The target was an HTH deoR-type domain-containing protein from Pseudomonadota.

Target sequence: MDTQRLFQIYLLLLPGEQVTAVQLAQATGASERTVYRDLQRLAQAGLQVHGAAGVGYRLREPAALPPLLLSADEMRALVAGAYAAQDSGDAAIAQASGSLLDKVRAIVPPRSRAKYGLRT

Starting binder sequence: SPGHLSPKKQRLLVAAMIALNDIFKGRSIEEMMKKFEEISEIIENLPEDEAARRVSEILAELQ

Structure prediction before any mutation:
């Protein structure tokens, strides 16, 4: 696996315009077959790559923020804010806040939930 | 196994790509790629949980 080439492909997709496998192959010096494998690897790893052979590929414009690195205090603040937002009277925000809390529960070990203010 | 990253390591690698691009926005692309090489080696060579911790520490210090 060539991690440097994977990063190059990511950077080439980053502007959000449609890029063909031929263009990616030319830019990276790889074969189109290698580029198709790399695109599949990136998609499987969670990158929002959309497209098909013959059409081209793009990153879906993210509705989501980039990944964040949170300290323990920032996580506690985020959790407290999410609970408060559930009471906001805005159904879309309340639903999104619930989804956010579900994601936090999925990564926080049960024995640590009290540490971050997660309710049962 | 050599030559393949576990699914968790693959996700960590992509997360690092995204974070580095954000951190180095408007800064040296050469320095970004060099740091990514360092992070890639950590992900490839350390157990999943240790790699995640080390990568997070590196990214936090770069900000």
């Amino acid at each position: 696996m060539d991690t440097q080439r994977l990063f190059q492909i990511y950077l080439l997709l980053l502007p959000g315009e449609q890029v063909t496998a031929v263009q990616l192959a030319q830019a990276t010096g790889a074969s189109e077959r290698t580029v198709y494998r790399d695109l599949q690897r990136l998609a499987q790893a969670g990158l929002q790559v959309h497209g098909a052979a013959g059409v081209g590929y793009r990153l879906r414009e993210p509705a989501a923020l980039p990944p964040l690195l949170l300290s323990a205090d920032e996580m506690r603040a985020l959790v407290a804010g999410a609970y408060a937002a559930q009471d906001s009277g805005d159904a879309a925000i309340a639903q999104a806040s619930g989804s956010l809390l579900d994601k936090v529960r999925a990564i926080v070990p049960p024995r640590s939930r009290a540490k971050y203010g997660l309710r049962t | 196994s050599p030559g393949h990253l576990s699914p968790k390591k693959q996700r960590l690698l992509v997360a690092a790509m995204i974070a580095l691009n954000d951190i180095f926005k408007g800064r040296s692309i050469e320095e970004m790629m060099k740091k990514f090489e360092e992070i890639s080696e950590i992900i490839e060579n350390l157990p999943e949980d240790e790699a995640a911790r080390r990568v997070s520490e590196i990214l936090a210090e770069l900000q």

All structures and changes in binding described here were computed rather than measured.

The variant carrying M to Y at position 17 showed a large loss of predicted affinity. In the parent sequence, M17 projected from the binder's first helix into a hydrophobic patch formed by the target's L6, F7, Y10 and L42. With tyrosine, the complex could not be modelled reliably. A rigid ring with a polar hydroxyl probably fitted this patch less well than flexible methionine.

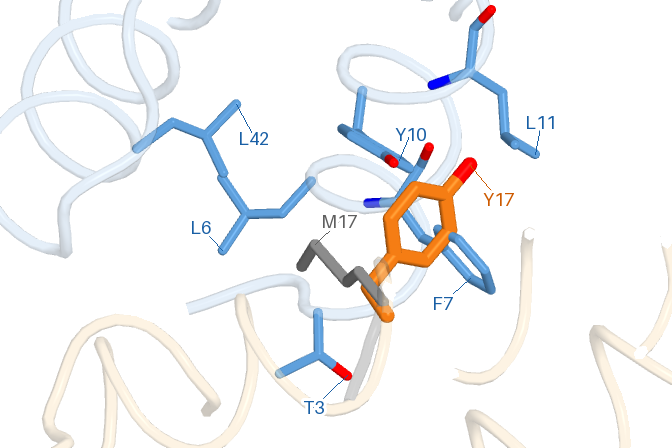
M to Y at binder position 17, overlaid on the parent's pose, with the old side chain in gray, the new one in orange and target residues T3, L6, F7, Y10, L11 and L42 in blue. Here and below, any dashes link polar atoms that lie close in one sampled model; the discussion ignores those that don't recur across predictions.

The binder was next modified through M to F at position 17 and E to K at position 37, and its predicted affinity fell sharply. Again, no dependable binding arrangement emerged. E37, on the second helix, had only grazed the target's Q4, so replacing the well-packed M17 was the likelier cause, although the two effects could not be separated.

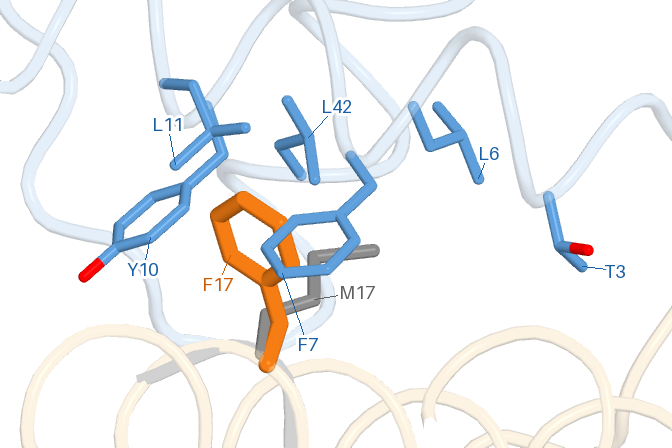
M to F at position 17, overlaid on the parent's pose, among target residues T3, L6, F7, Y10, L11 and L42.

The I to P mutation at position 18 was predicted to be beneficial. Both residues packed against the target's Y10 from the first helix, while the binder's F36 lost contact with the target's Q4. These contacts did not explain the gain, which was notable because proline usually disturbs a helix. The variant became the parent sequence.

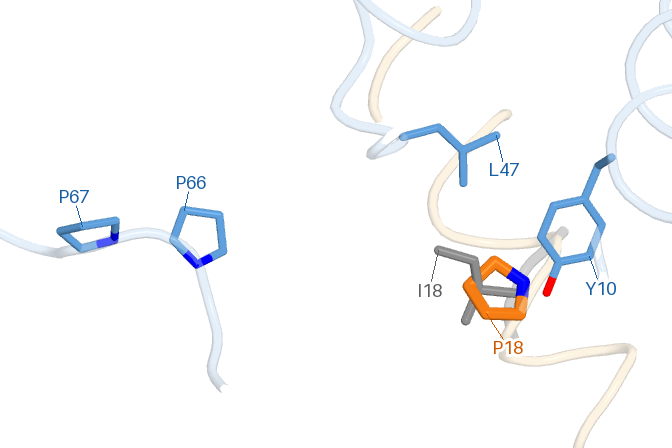
I to P at position 18, with target residues Y10, L47, P66 and P67.

Upon mutation of Q to M at position 10, the complex was predicted to form far more readily. Glutamine at this first-helix position had only brushed the target's R41 and A45. Methionine packed against both and also reached the target's M1 and L6, while the binder's V14 made contact with the target's L47. Exchanging a polar amide for a flexible nonpolar chain probably extended the hydrophobic interface. M10 was carried forward.

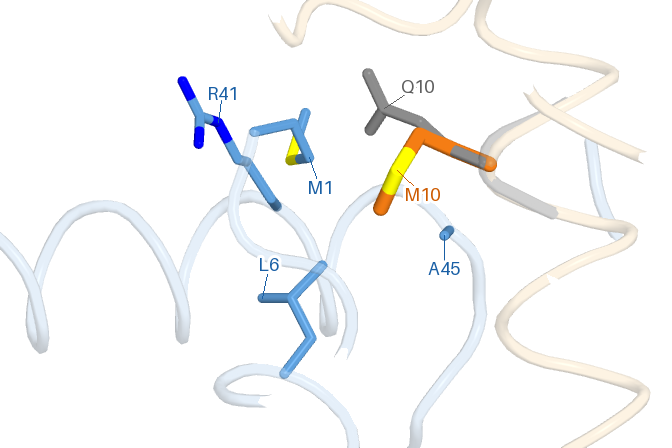
Q to M at position 10, with the parent overlaid on the new pose near target residues M1, L6, R41 and A45.

The variant with E to K at position 30 left predicted affinity essentially unchanged. Neither side chain made lasting contact with the target from this second-helix position, which probably explained the tolerance of a charge reversal. A backbone hydrogen bond appeared between the binder's M33 and the target's Q4 without evident benefit, and E30 was kept.

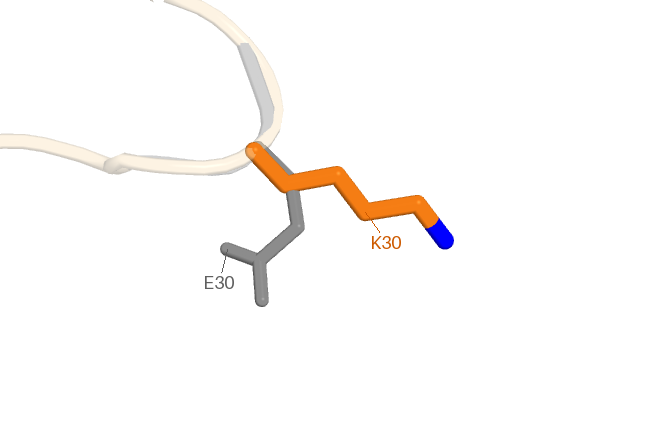
E to K at position 30, with the parent overlaid on the new pose and no target residue near enough to be shown.

When the binder was modified through N to Y at position 21, its predicted affinity held steady. Asparagine and tyrosine both rested against the target's L14 from the first helix. The larger ring found no additional partner, suggesting that extra bulk offered little here. The parent sequence was retained.

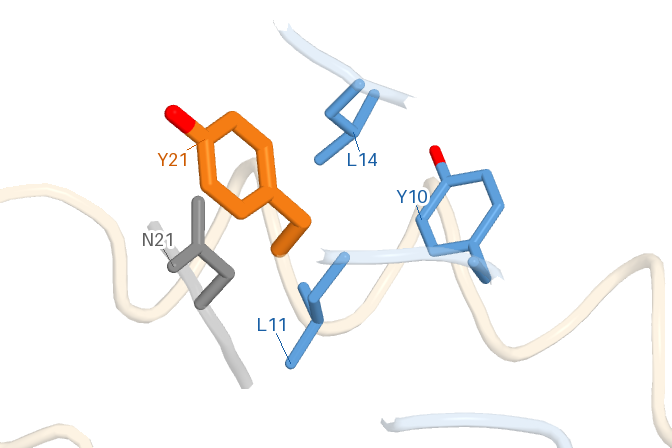
N to Y at position 21, beside target residues Y10, L11 and L14.

The F to N mutation at position 36 was predicted to be highly detrimental. From the second helix, F36 had lain against the target's T3, Q4 and F7. Asparagine still touched F7 and formed a hydrogen bond with Q4, but it lost T3, and the binder shifted so that its L59 met the target's L69. The new polar bond apparently could not replace the broad surface of an aromatic ring.

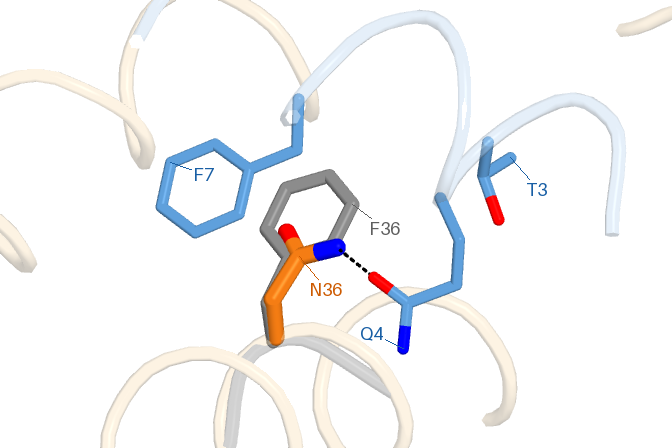
F to N at position 36, with the parent overlaid on the new pose near target residues T3, Q4 and F7.

Upon mutation of N to A at position 21 and E to K at position 44, the complex was predicted to form more readily. Where N21 had packed against the target's L14, alanine only lightly touched Y10, L11 and L14. Position 44, in the second helix, skimmed the target's T3 both before and after. Alanine favors helices and lysine altered the surface charge, but the contacts offered no clear explanation, and neither mutation could be credited alone. Both entered the parent sequence.

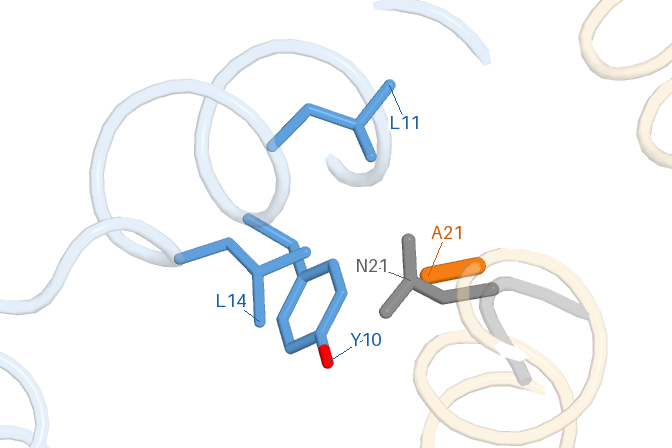
N to A at position 21, beside target residues Y10, L11 and L14.

The variant bearing M to V at position 17 suffered a large loss of predicted affinity and could not be placed on the target with confidence. Valine is nonpolar, but its short, branched side chain probably lacked the reach that let methionine span the target's L6, F7, Y10 and L42. Hydrophobicity alone did not appear sufficient.

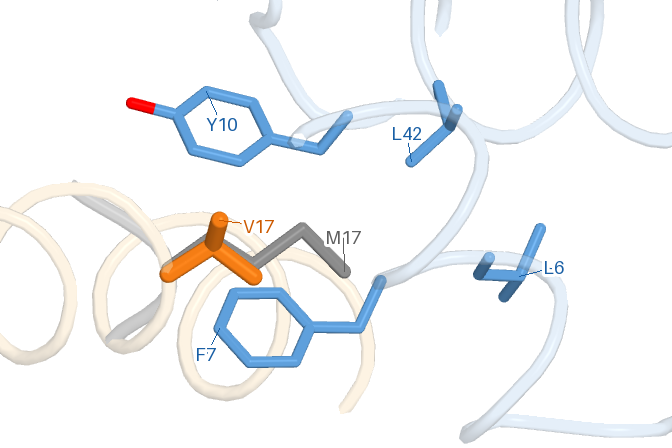
M to V at position 17, overlaid on the parent's pose, among target residues L6, F7, Y10 and L42.

The binder was then modified through K to G at position 44, and its predicted affinity scarcely moved. The faint contact with the target's T3 disappeared along with the side chain. Lysine itself therefore seemed to contribute little, although K44 remained in the parent sequence.

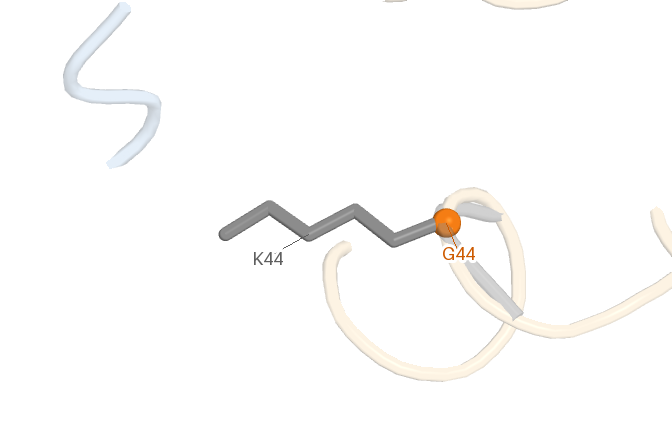
K to G at position 44, with the parent overlaid on the new pose and no target residue within range.

The F to L mutation at position 36 was computed to be strongly detrimental. Leucine kept the target's T3 and F7 but not Q4. Elsewhere, the binder's M10, V14 and L20 lost the target's R41, L47 and F7, respectively, although the binder's M33 gained the target's Q8. Together with the asparagine variant, this suggested that the size and flat shape of phenylalanine helped to seat both helices.

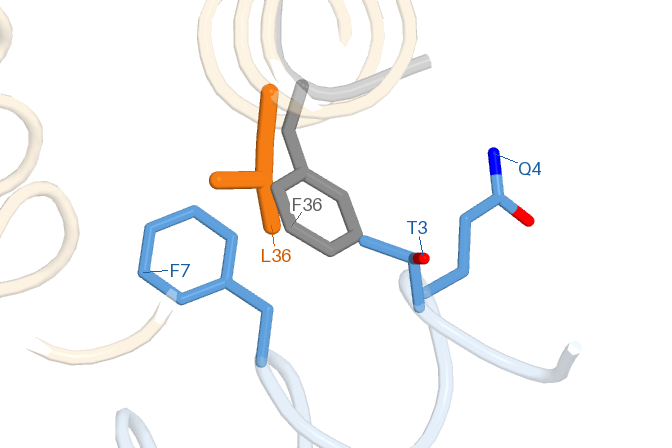
F to L at position 36, against target residues T3, Q4 and F7.

Upon mutation of P to R at position 18, the complex was predicted to form about as readily as before. Arginine preserved the packing on the target's Y10 and added a hydrogen bond to the backbone of its G46 and a salt bridge with its E61. The binder's K44 settled against the target's T3, while the binder's L20 lost the target's F7. The polar bonds may have been offset by that loss or by the cost of displacing water. Proline was thus not uniquely suitable, but it was kept.

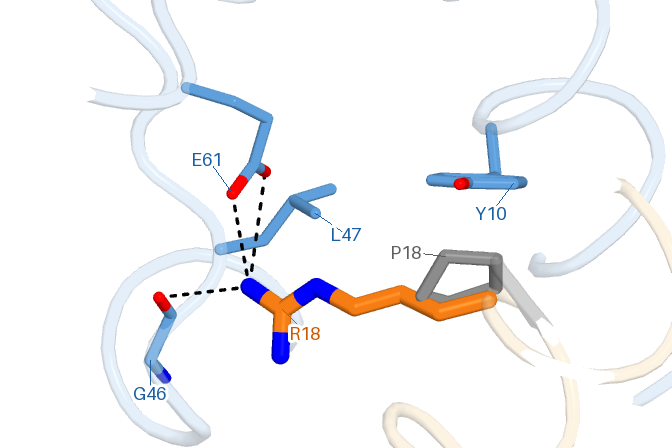
P to R at position 18, with target residues Y10, G46, L47 and E61.

The variant with R to V at position 11 gave a large loss of predicted affinity. Both side chains packed against the target's A45 from the first helix, and the binder's M33 gained contact with the target's Q4, so the contacts did not account for the decline. Arginine's length, charge or greater helix propensity may have mattered.

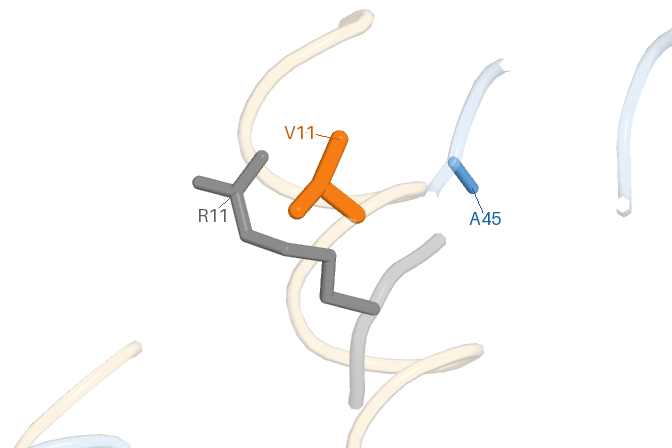
R to V at position 11, next to target residue A45.

With the binder modified through E to N at position 37, its predicted affinity stayed level. Both residues made only glancing contact with the target's Q4, against which the binder's M33 again packed. The negative charge seemed dispensable at this edge of the interface, and the parent sequence stood.

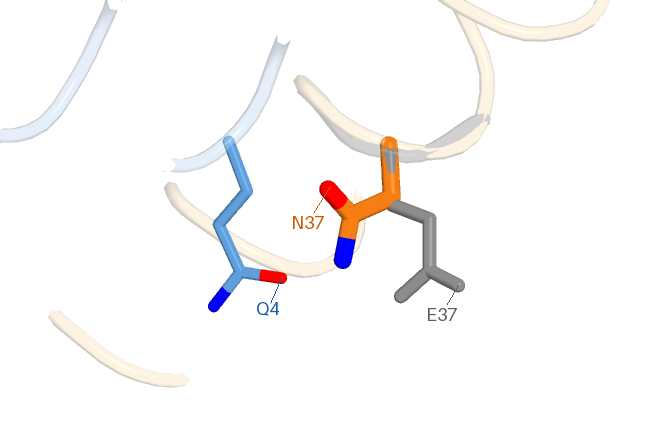
E to N at position 37, next to target residue Q4.

The M to A mutation at position 17 was predicted to be severely detrimental, and it yielded no reliable model of the complex. A lone methyl group presumably left the patch formed by the target's L6, F7, Y10 and L42 largely unfilled.

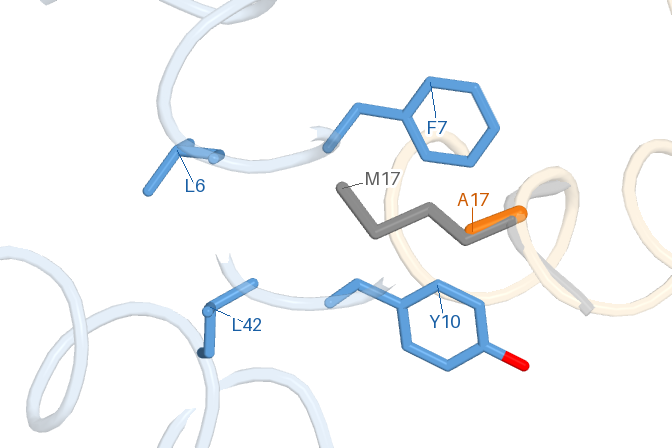
M to A at position 17, overlaid on the parent's pose, among target residues L6, F7, Y10 and L42.

Upon mutation of M to H at position 10 and M to F at position 17, the complex was predicted to form far less readily. Histidine kept the target's M1, packed on L6 and T3 and hydrogen-bonded to T3, but gave up R41 and A45. Phenylalanine retained all of M17's partners and added T3. The binder shifted, however, and its R11, V14 and M32 lost the target's A45, L47 and F7, respectively. Its P18 gained the target's L47, and its M33 gained the target's Q4 and Q8. The ring at position 17 may have fitted only by displacing the binder, but histidine could also have been responsible.

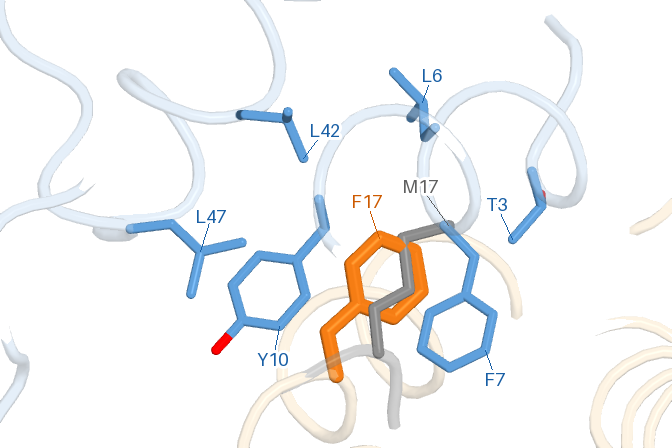
M to F at position 17, with the parent overlaid on the new pose among target residues T3, L6, F7, Y10, L42 and L47.

The best design combined Q to M at position 10, I to P at position 18, N to A at position 21 and E to K at position 44. Its interface was modelled with confidence, and its predicted affinity far exceeded that of the starting binder.

Final binder sequence: SPGHLSPKKMRLLVAAMPALADIFKGRSIEEMMKKFEEISEIIKNLPEDEAARRVSEILAELQ

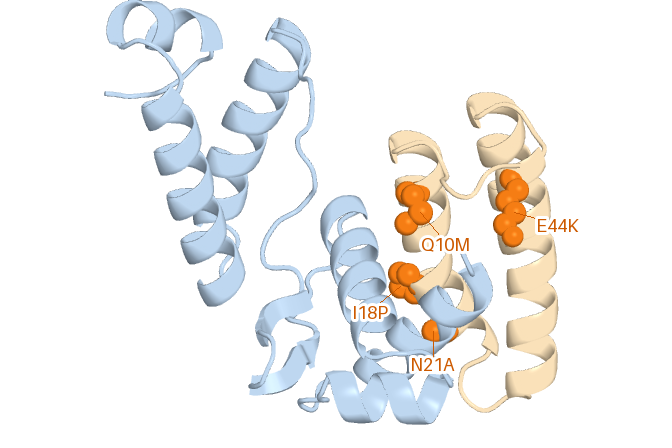
The final complex, with the target in pale blue, the binder in pale orange and the side chains that differ from the start as orange spheres.

For this target, the predictions favored a mainly hydrophobic interface carried by two binder helices. The first needed a long, flexible, nonpolar methionine at position 17, facing the target's L6, F7, Y10 and L42, and benefited greatly from another at position 10, facing M1, R41 and A45. Arginine was preferred to valine at position 11, and proline to isoleucine at position 18, where arginine served about equally well. On the second helix, the predictions favored aromatic phenylalanine at position 36, against the target's T3, Q4 and F7. The binder's L13, V14, L20, M32 and M33 supplied further packing, and its S40 hydrogen-bonded to the target's T3, but none of these was varied. Positions 21, 30, 37 and 44 tolerated the substitutions tested. The predictions argued against short or aromatic residues at position 17, smaller residues at position 36, and relying on new polar bonds to compensate for lost packing.